The target is a PH (Pleckstrin Homology) domain-containing protein from Bacillaceae.

Target sequence: MDWIAIQPYIKVHRKVDGTEQIRLEDKRYLYMYPNKIVSKYHEFSIQDVLDITYKPYGENVGLLYLHTNGGTYSFTVENSPHAFIDAFKARK

Starting nanobody, numbered sequentially along the chain: DVQLVESGGGLVQAGGSLRLSCAASGFNEGLPFEYWGRQAPGKGREWVSGIVRDNGSTAYASSVKGRFTISRDNAKNTLYLQMNNLKPEDTALYYCAKATGAVVASGASPGNSYWGQGTQVTVSS

The predicted pose of the binder on its target:
């Protein structure tokens, strides 16, 4: 099954070692298929995803929220996710 | 400094095949999303096929699925489109593109894409 949209996201870890704080980024992808959205740790049936929203908090940085029947899941994104959100809304 | 150059277009009879190439230069890092689009005269741009550079995941527009194959040669930094069973409605200027943001397998190219000048494909009946 071919994906219809992909959104990059990151997981940021902060490690303190002595007097330093080290920021570690783990690059990941959200895949949208006709029937599901897939992250590294979760698979969401499209029927269970009620909405996708975005809250920016920096220059080209923000939180993408998947609002599902089982709760809200957040993803840190480093680019505007409007194309991914629009692809979801076009399926409603 | 950044350049995408398409080649392999031409005139072909319906039912025939062509292989398009897209050579990339001037990129310090590979961009994560690479894709082919096309534009017929008097029409908007149409997304054709894309590939995620990191893991090779591919997608195709429904109009070309089963006939076109996207692939990549990492050593040559070259993106390919193998086009089989060509139809007159495949006639278009074909261009390659690379992007860093979200990729949508339908509609126009995402913003912040680099794209080439294109190579003409003409399919006669």
């Amino acid at each position: 099954m071919d994906w219809i949209a992909i959104q990059p996201y990151i997981k940021v870890h902060r490690k303190v070692d002595g007097t330093e704080q080290i920021r570690l980024e783990d690059k990941r992808y959200l895949y949208m298929y006709p029937n599901k959205i897939v992250s590294k740790y979760h698979e969401f049936s499209i029927q269970d995803v009620l909405d996708i929203t975005y809250k920016p908090y920096g220059e080209n940085v923000g939180l993408l929220y998947l609002h599902t029947n089982g709760g809200t899941y957040s993803f840190t994104v480093e680019n505007s996710p409007h194309a991914f959100i629009d692809a979801f809304k076009a399926r409603k | 400094d950044v350049q995408l150059v398409e080649s392999g277009g031409g005139l072909v009879q319906a039912g025939g095949s062509l292989r398009l190439s897209c050579a990339a230069s001037g990129f310090n890092e590979g961009l994560p999303f690479e894709y082919w689009g096309r534009q017929a005269p008097g029409k908007g741009r149409e997304w054709v096929s894309g590939i995620v550079r990191d893991n090779g995941s591919t997608a195709y527009a429904s109009s070309v699925k089963g006939r076109f194959t996207i692939s990549r040669d990492n050593a040559k930094n070259t993106l390919y489109l193998q086009m089989n069973n060509l139809k007159p409605e495949d006639t278009a200027l074909y261009y390659c593109a690379k992007a860093t943001g979200a990729v949508v397998a339908s509609g126009a190219s995402p913003g912040n894409s680099y794209w080439g000048q294109g190579t003409q494909v003409t399919v006669s009946s």

All structures and binding outcomes here are computed predictions, not measurements.

What does Ala102Thr do in the binder's CDR3?

Prediction: Computed binding goes up. Alanine rests against target Gln7, whereas threonine hydrogen bonds to the target's Gln7, Asn79 and Ser80 backbone and meets its helix at Ala83 and Phe84. A hydroxyl paired with a methyl seems to suit this partly polar, partly greasy spot. Although binder Asp54, Asn55 and Ser57 lose hydrogen bonds, the substitution is kept.

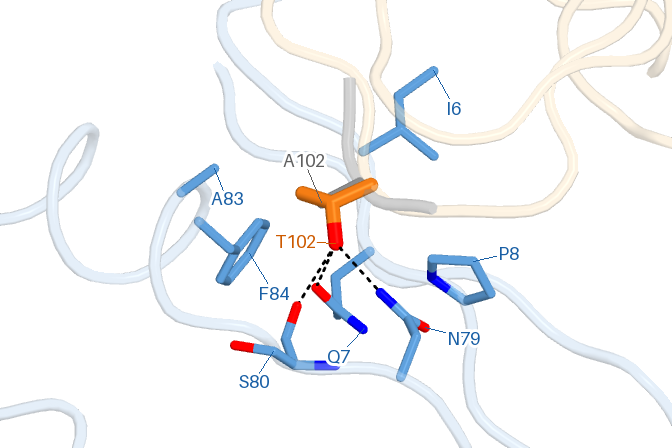
Ala102Thr, with the old side chain gray, the new one orange, and target residues including Gln7, Asn79 and Phe84 blue. Here and below, any dashes link polar atoms that lie close in one sampled model; the text counts only contacts that most of the models share.

How does Pro32Ile fare in CDR1?

Prediction: Predicted affinity is about level with the best design so far. Isoleucine leans on target Tyr29 just as proline does, and a new hydrogen bond from the binder's Gly30 backbone to that tyrosine brings no evident benefit. Proline stays.

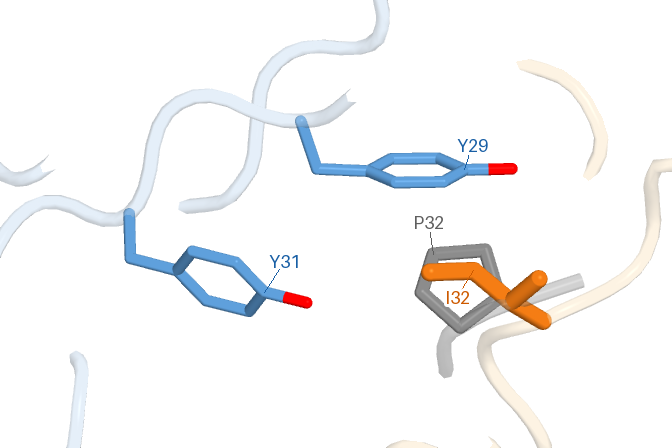
Pro32Ile beside target Tyr29 and Tyr31.

What about Glu29Ser, also in CDR1?

Prediction: The substitution is predicted to be harmless, but offers no gain and is not adopted. Glutamate forms a salt bridge with target Lys27, while serine finds no lasting partner. That charge pair apparently contributes little.

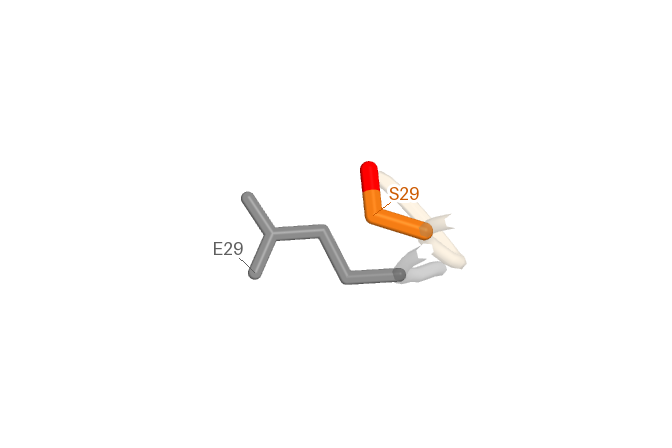
Glu29Ser, with the old binder laid onto the new pose and no target residue near enough to draw.

What happens with Pro32Tyr?

Prediction: Predicted affinity is higher. Proline contacts target Tyr29, but tyrosine also reaches Ile6 and Pro8, so its broad ring probably covers these target strands better. Binder Asn55 and Ser57 regain their hydrogen bonds, while Phe33 leaves target Ile6 and Thr102 loses its bond to target Ser80. Tyr32 is carried forward.

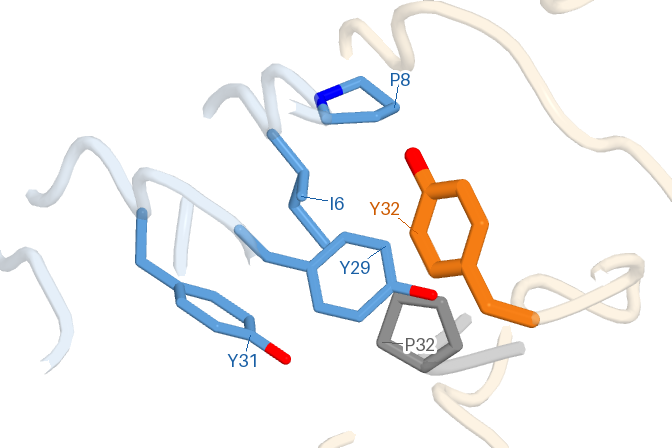
Pro32Tyr with target Ile6, Pro8, Tyr29 and Tyr31.

How does the interface respond to Thr102Phe?

Prediction: This variant is far less likely to bind, by the model, and is dropped. Threonine hydrogen bonds to target Gln7 and Asn79, which phenylalanine's side chain cannot do, and the ring may also be too large. No reliable complex emerges to check either explanation.

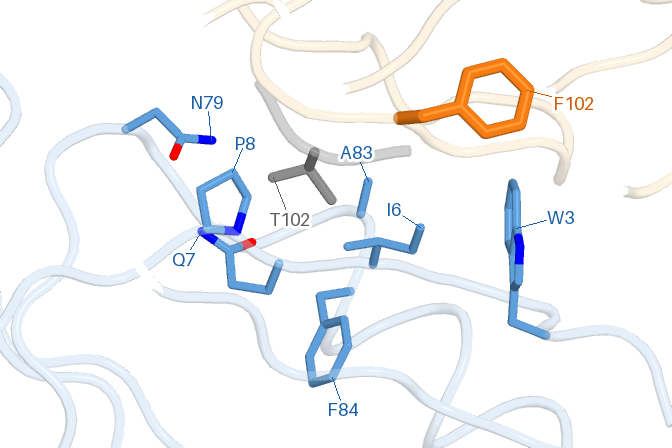
Thr102Phe laid onto the earlier design's pose, near target Gln7, Asn79, Ala83 and Phe84.

What comes of Phe33Val/Ala99Ser, in CDR1 and CDR3?

Prediction: The pair is predicted to be helpful, giving a new best design so far. Phe33 lies against target Trp3, whereas valine only grazes Trp3 and Ile6. Position 99 has no stable target contact either way. Elsewhere, binder Trp47 now meets target Trp3, the binder's Tyr60 backbone bonds to target Asp2, and Thr102 recovers its bond to target Ser80. The interface may settle more comfortably, though neither substitution can be credited alone.

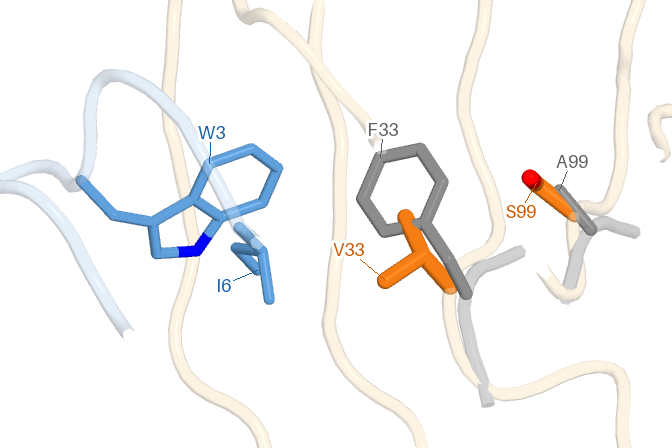
Phe33Val/Ala99Ser with target Trp3 and Ile6.

Where does Thr58Val/Val103Tyr, in CDR2 and CDR3, lead?

Prediction: Computed binding goes down, so neither is kept. Position 58 only brushes the target before and after. Tyr103 preserves valine's backbone bond to target Ile6 and its contact with Trp3, and adds packing against Ile6. Binder Asp54 gains a bond to target Tyr29, but binder Trp47 and Ala105 both lose target Trp3. Crowding around that tryptophan is plausible, although the two substitutions cannot be separated.

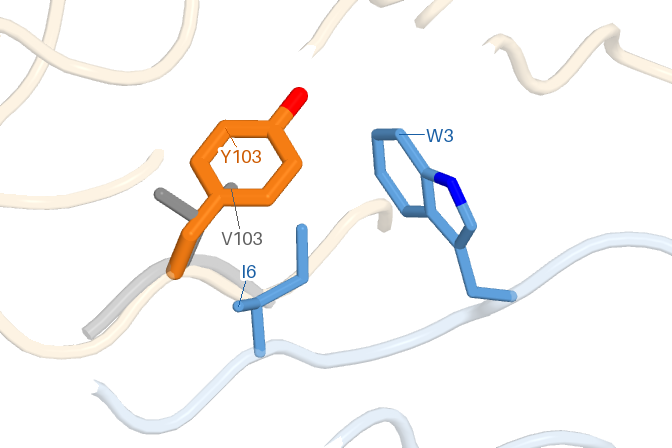
Val103Tyr beside target Trp3 and Ile6.

What is the effect of Thr102Ala/Pro110Asn, both in CDR3?

Prediction: Predicted affinity is lower. Alanine still touches target Phe84 but gives up threonine's hydrogen bonds, and asparagine loses proline's contact with target Ala83. Either loss could loosen the hold on the target helix and the loop before it. The pair is set aside.

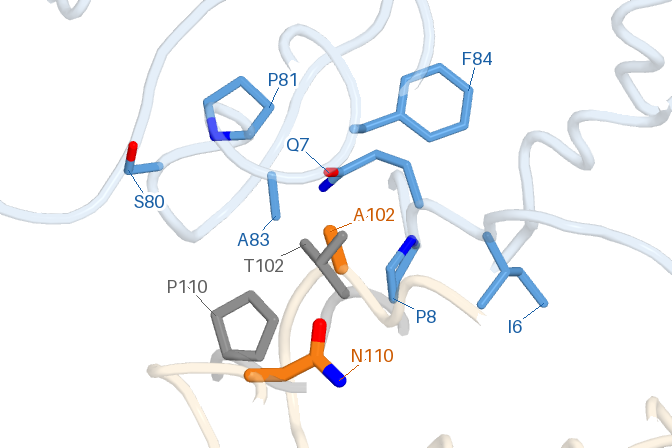
Thr102Ala/Pro110Asn near target Gln7, Ser80, Ala83 and Phe84.

And Gly101Val/Thr102Gln, neighbours in the same loop?

Prediction: Computed binding falls steeply, and the variant is discarded. Gly101 skims target Ile6, Pro8 and Asn79, right beside the hydrogen bonds of binder Thr102. Both replacements add bulk where room may be scarce, but the model cannot place this binder with confidence, leaving the cause open.

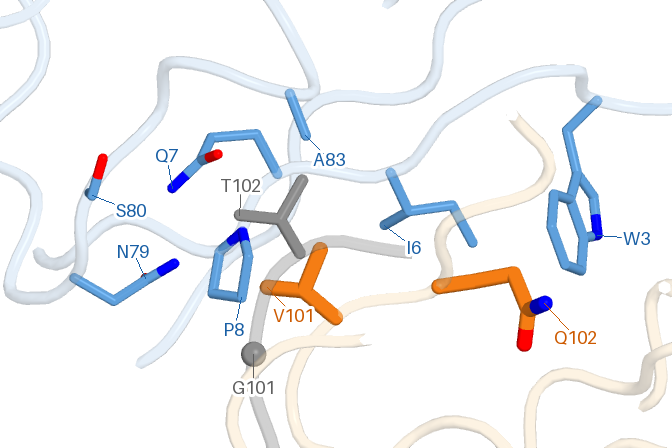
Gly101Val/Thr102Gln laid onto the earlier design's pose, near target Ile6, Gln7, Pro8 and Asn79.

What does Val52Phe do in CDR2?

Prediction: It is predicted to be very harmful. Valine sits against target Trp3, while phenylalanine contacts the target's Ile6, Tyr29 and Tyr31 instead. The wider reach apparently cannot replace a compact fit beside the tryptophan, and valine remains.

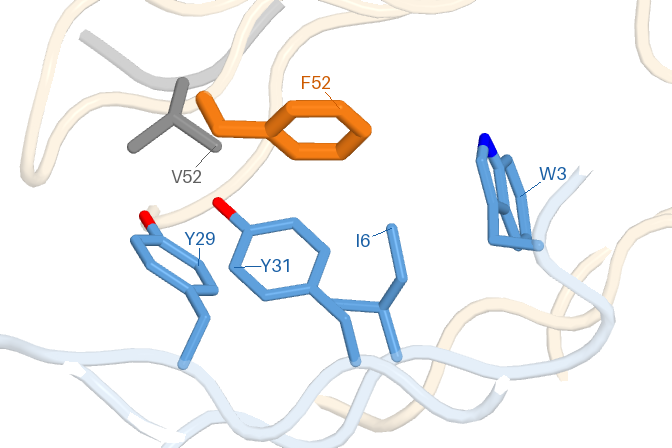
Val52Phe, with the old binder laid onto the new pose, among target Trp3, Ile6, Tyr29 and Tyr31.

How does Thr102Ala fare on its own?

Prediction: Predicted affinity is much lower, so threonine stays. The hydrogen bonds to target Gln7, Asn79 and Ser80 vanish, leaving only glancing contacts, and binder Tyr32 loses target Ile6. This supports a central role for threonine's hydroxyl. The contacts do not clearly explain why the drop is milder when Pro110Asn comes along.

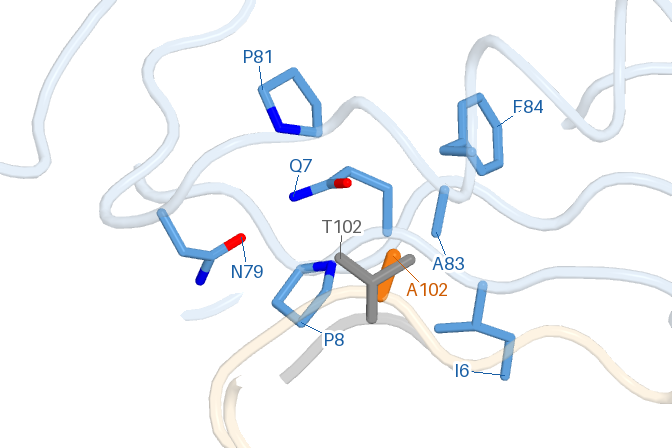
Thr102Ala amid target residues including Gln7, Asn79, Ala83 and Phe84.

What follows from Tyr32Phe in CDR1?

Prediction: Computed binding is essentially unchanged. Phenylalanine covers the same target residues, Ile6, Pro8 and Tyr29, suggesting that the ring does the work here and the hydroxyl is dispensable. The best design so far retains tyrosine.

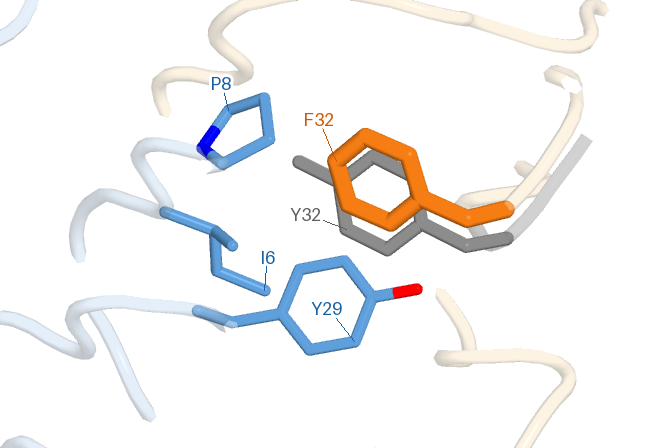
Tyr32Phe with target Ile6, Pro8 and Tyr29.

What about Val52Tyr in CDR2?

Prediction: By the model, this variant is much less likely to bind, and it is not kept. No dependable arrangement is found to compare with valine's contact on target Trp3. Taken with Val52Phe, the result suggests that an aromatic ring is too bulky here.

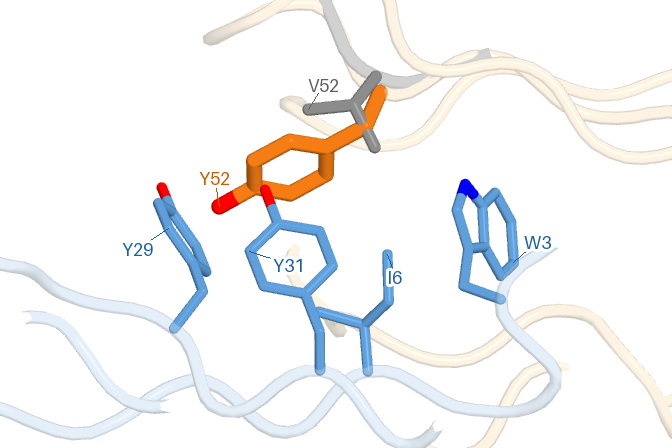
Val52Tyr laid onto the earlier design's pose, near target Trp3, Ile6, Tyr29 and Tyr31.

How does Tyr32Gln/Val104Phe, in CDR1 and CDR3, turn out?

Prediction: The combination is predicted to be strongly harmful. Gln32 holds on to target Tyr29 but loses Ile6 and Pro8. Phe104 gives up valine's contact with target Ala83 and merely brushes Ile4. Nonpolar packing suffers at both sites, so either could be responsible, and neither is adopted.

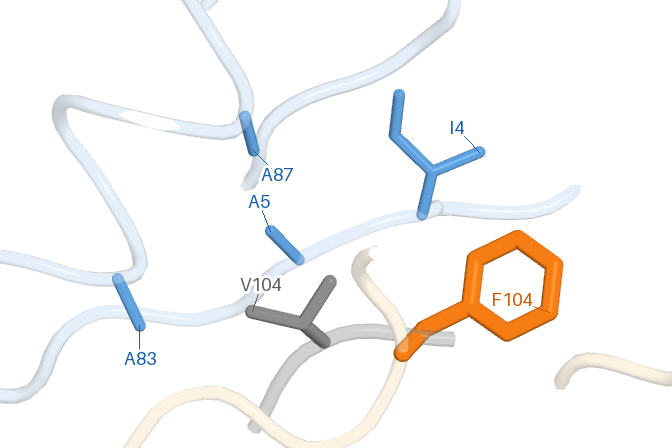
Val104Phe near target Ile4, Ala5, Ala83 and Ala87.

What happens with Ser57Asp in CDR2?

Prediction: Computed binding goes down. Serine hydrogen bonds to target Trp3 through both backbone and side chain, whereas aspartate makes only faint contact with target Trp3 and Tyr31. A charged group is costly to pull out of water and may suit this aromatic patch less than a small hydroxyl does. Serine is retained.

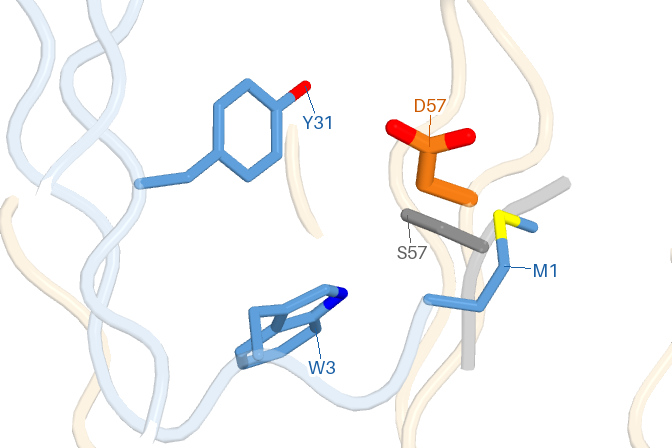
Ser57Asp with target Met1, Trp3 and Tyr31.

What does Ala59His do, further along CDR2?

Prediction: Predicted affinity is far lower, and alanine stays. Histidine keeps alanine's contacts with target Asp2 and Trp3 and even adds a hydrogen bond to the Trp3 backbone. However, binder Tyr60 loses its backbone bond to target Asp2, and Thr102 its bond to target Ser80. The larger side chain may nudge the whole binder out of position.

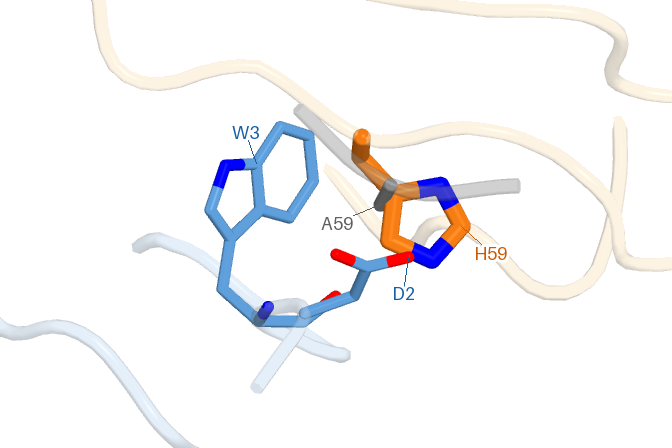
Ala59His beside target Asp2 and Trp3.

The best design overall carries Pro32Tyr/Phe33Val/Ala99Ser/Ala102Thr. Its predicted binding is far better than the starting design's, and its interface is modelled with confidence.

Final sequence: DVQLVESGGGLVQAGGSLRLSCAASGFNEGLYVEYWGRQAPGKGREWVSGIVRDNGSTAYASSVKGRFTISRDNAKNTLYLQMNNLKPEDTALYYCAKSTGTVVASGASPGNSYWGQGTQVTVSS

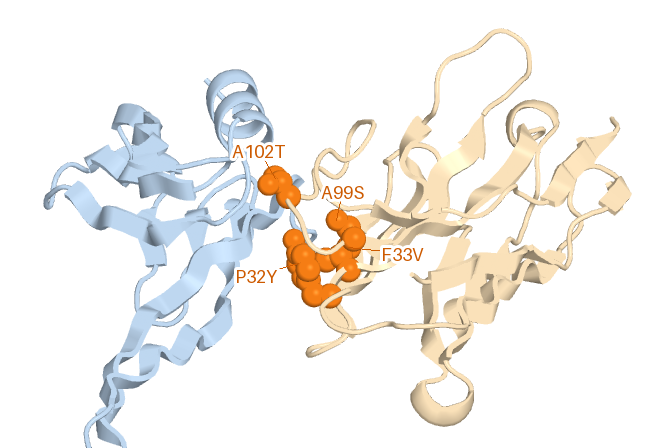
The whole final complex, with the target pale blue, the binder pale orange, and the side chains that differ from the start as orange spheres.

For this target, the predictions favor threonine at binder position 102, where it can hydrogen bond to the target's Gln7, Asn79 and Ser80 while resting against Ala83 and Phe84. Both alanine and phenylalanine fare much worse there. At binder position 32 they favor an aromatic ring, tyrosine or phenylalanine, spanning target Ile6, Pro8 and Tyr29.

Around target Trp3, they favor compact binder residues alongside the framework's Trp47: valine at 52 and 103, serine at 57 and alanine at 59, with Val33 and Ser99 supported only as a pair. The modelled interface also includes backbone hydrogen bonds from binder Val103 and Ala105 to target Ile6 and Ile4, and a salt bridge from binder Lys65 to target Asp2, though no variant isolates their worth.

The predictions argue against aromatics at binder position 52, aspartate at 57 and histidine at 59. Extra bulk at 101, 103 and 104 is suspect too, but appears only in paired substitutions. Here, a new contact is not expected to help if it unsettles the close fit around target Trp3.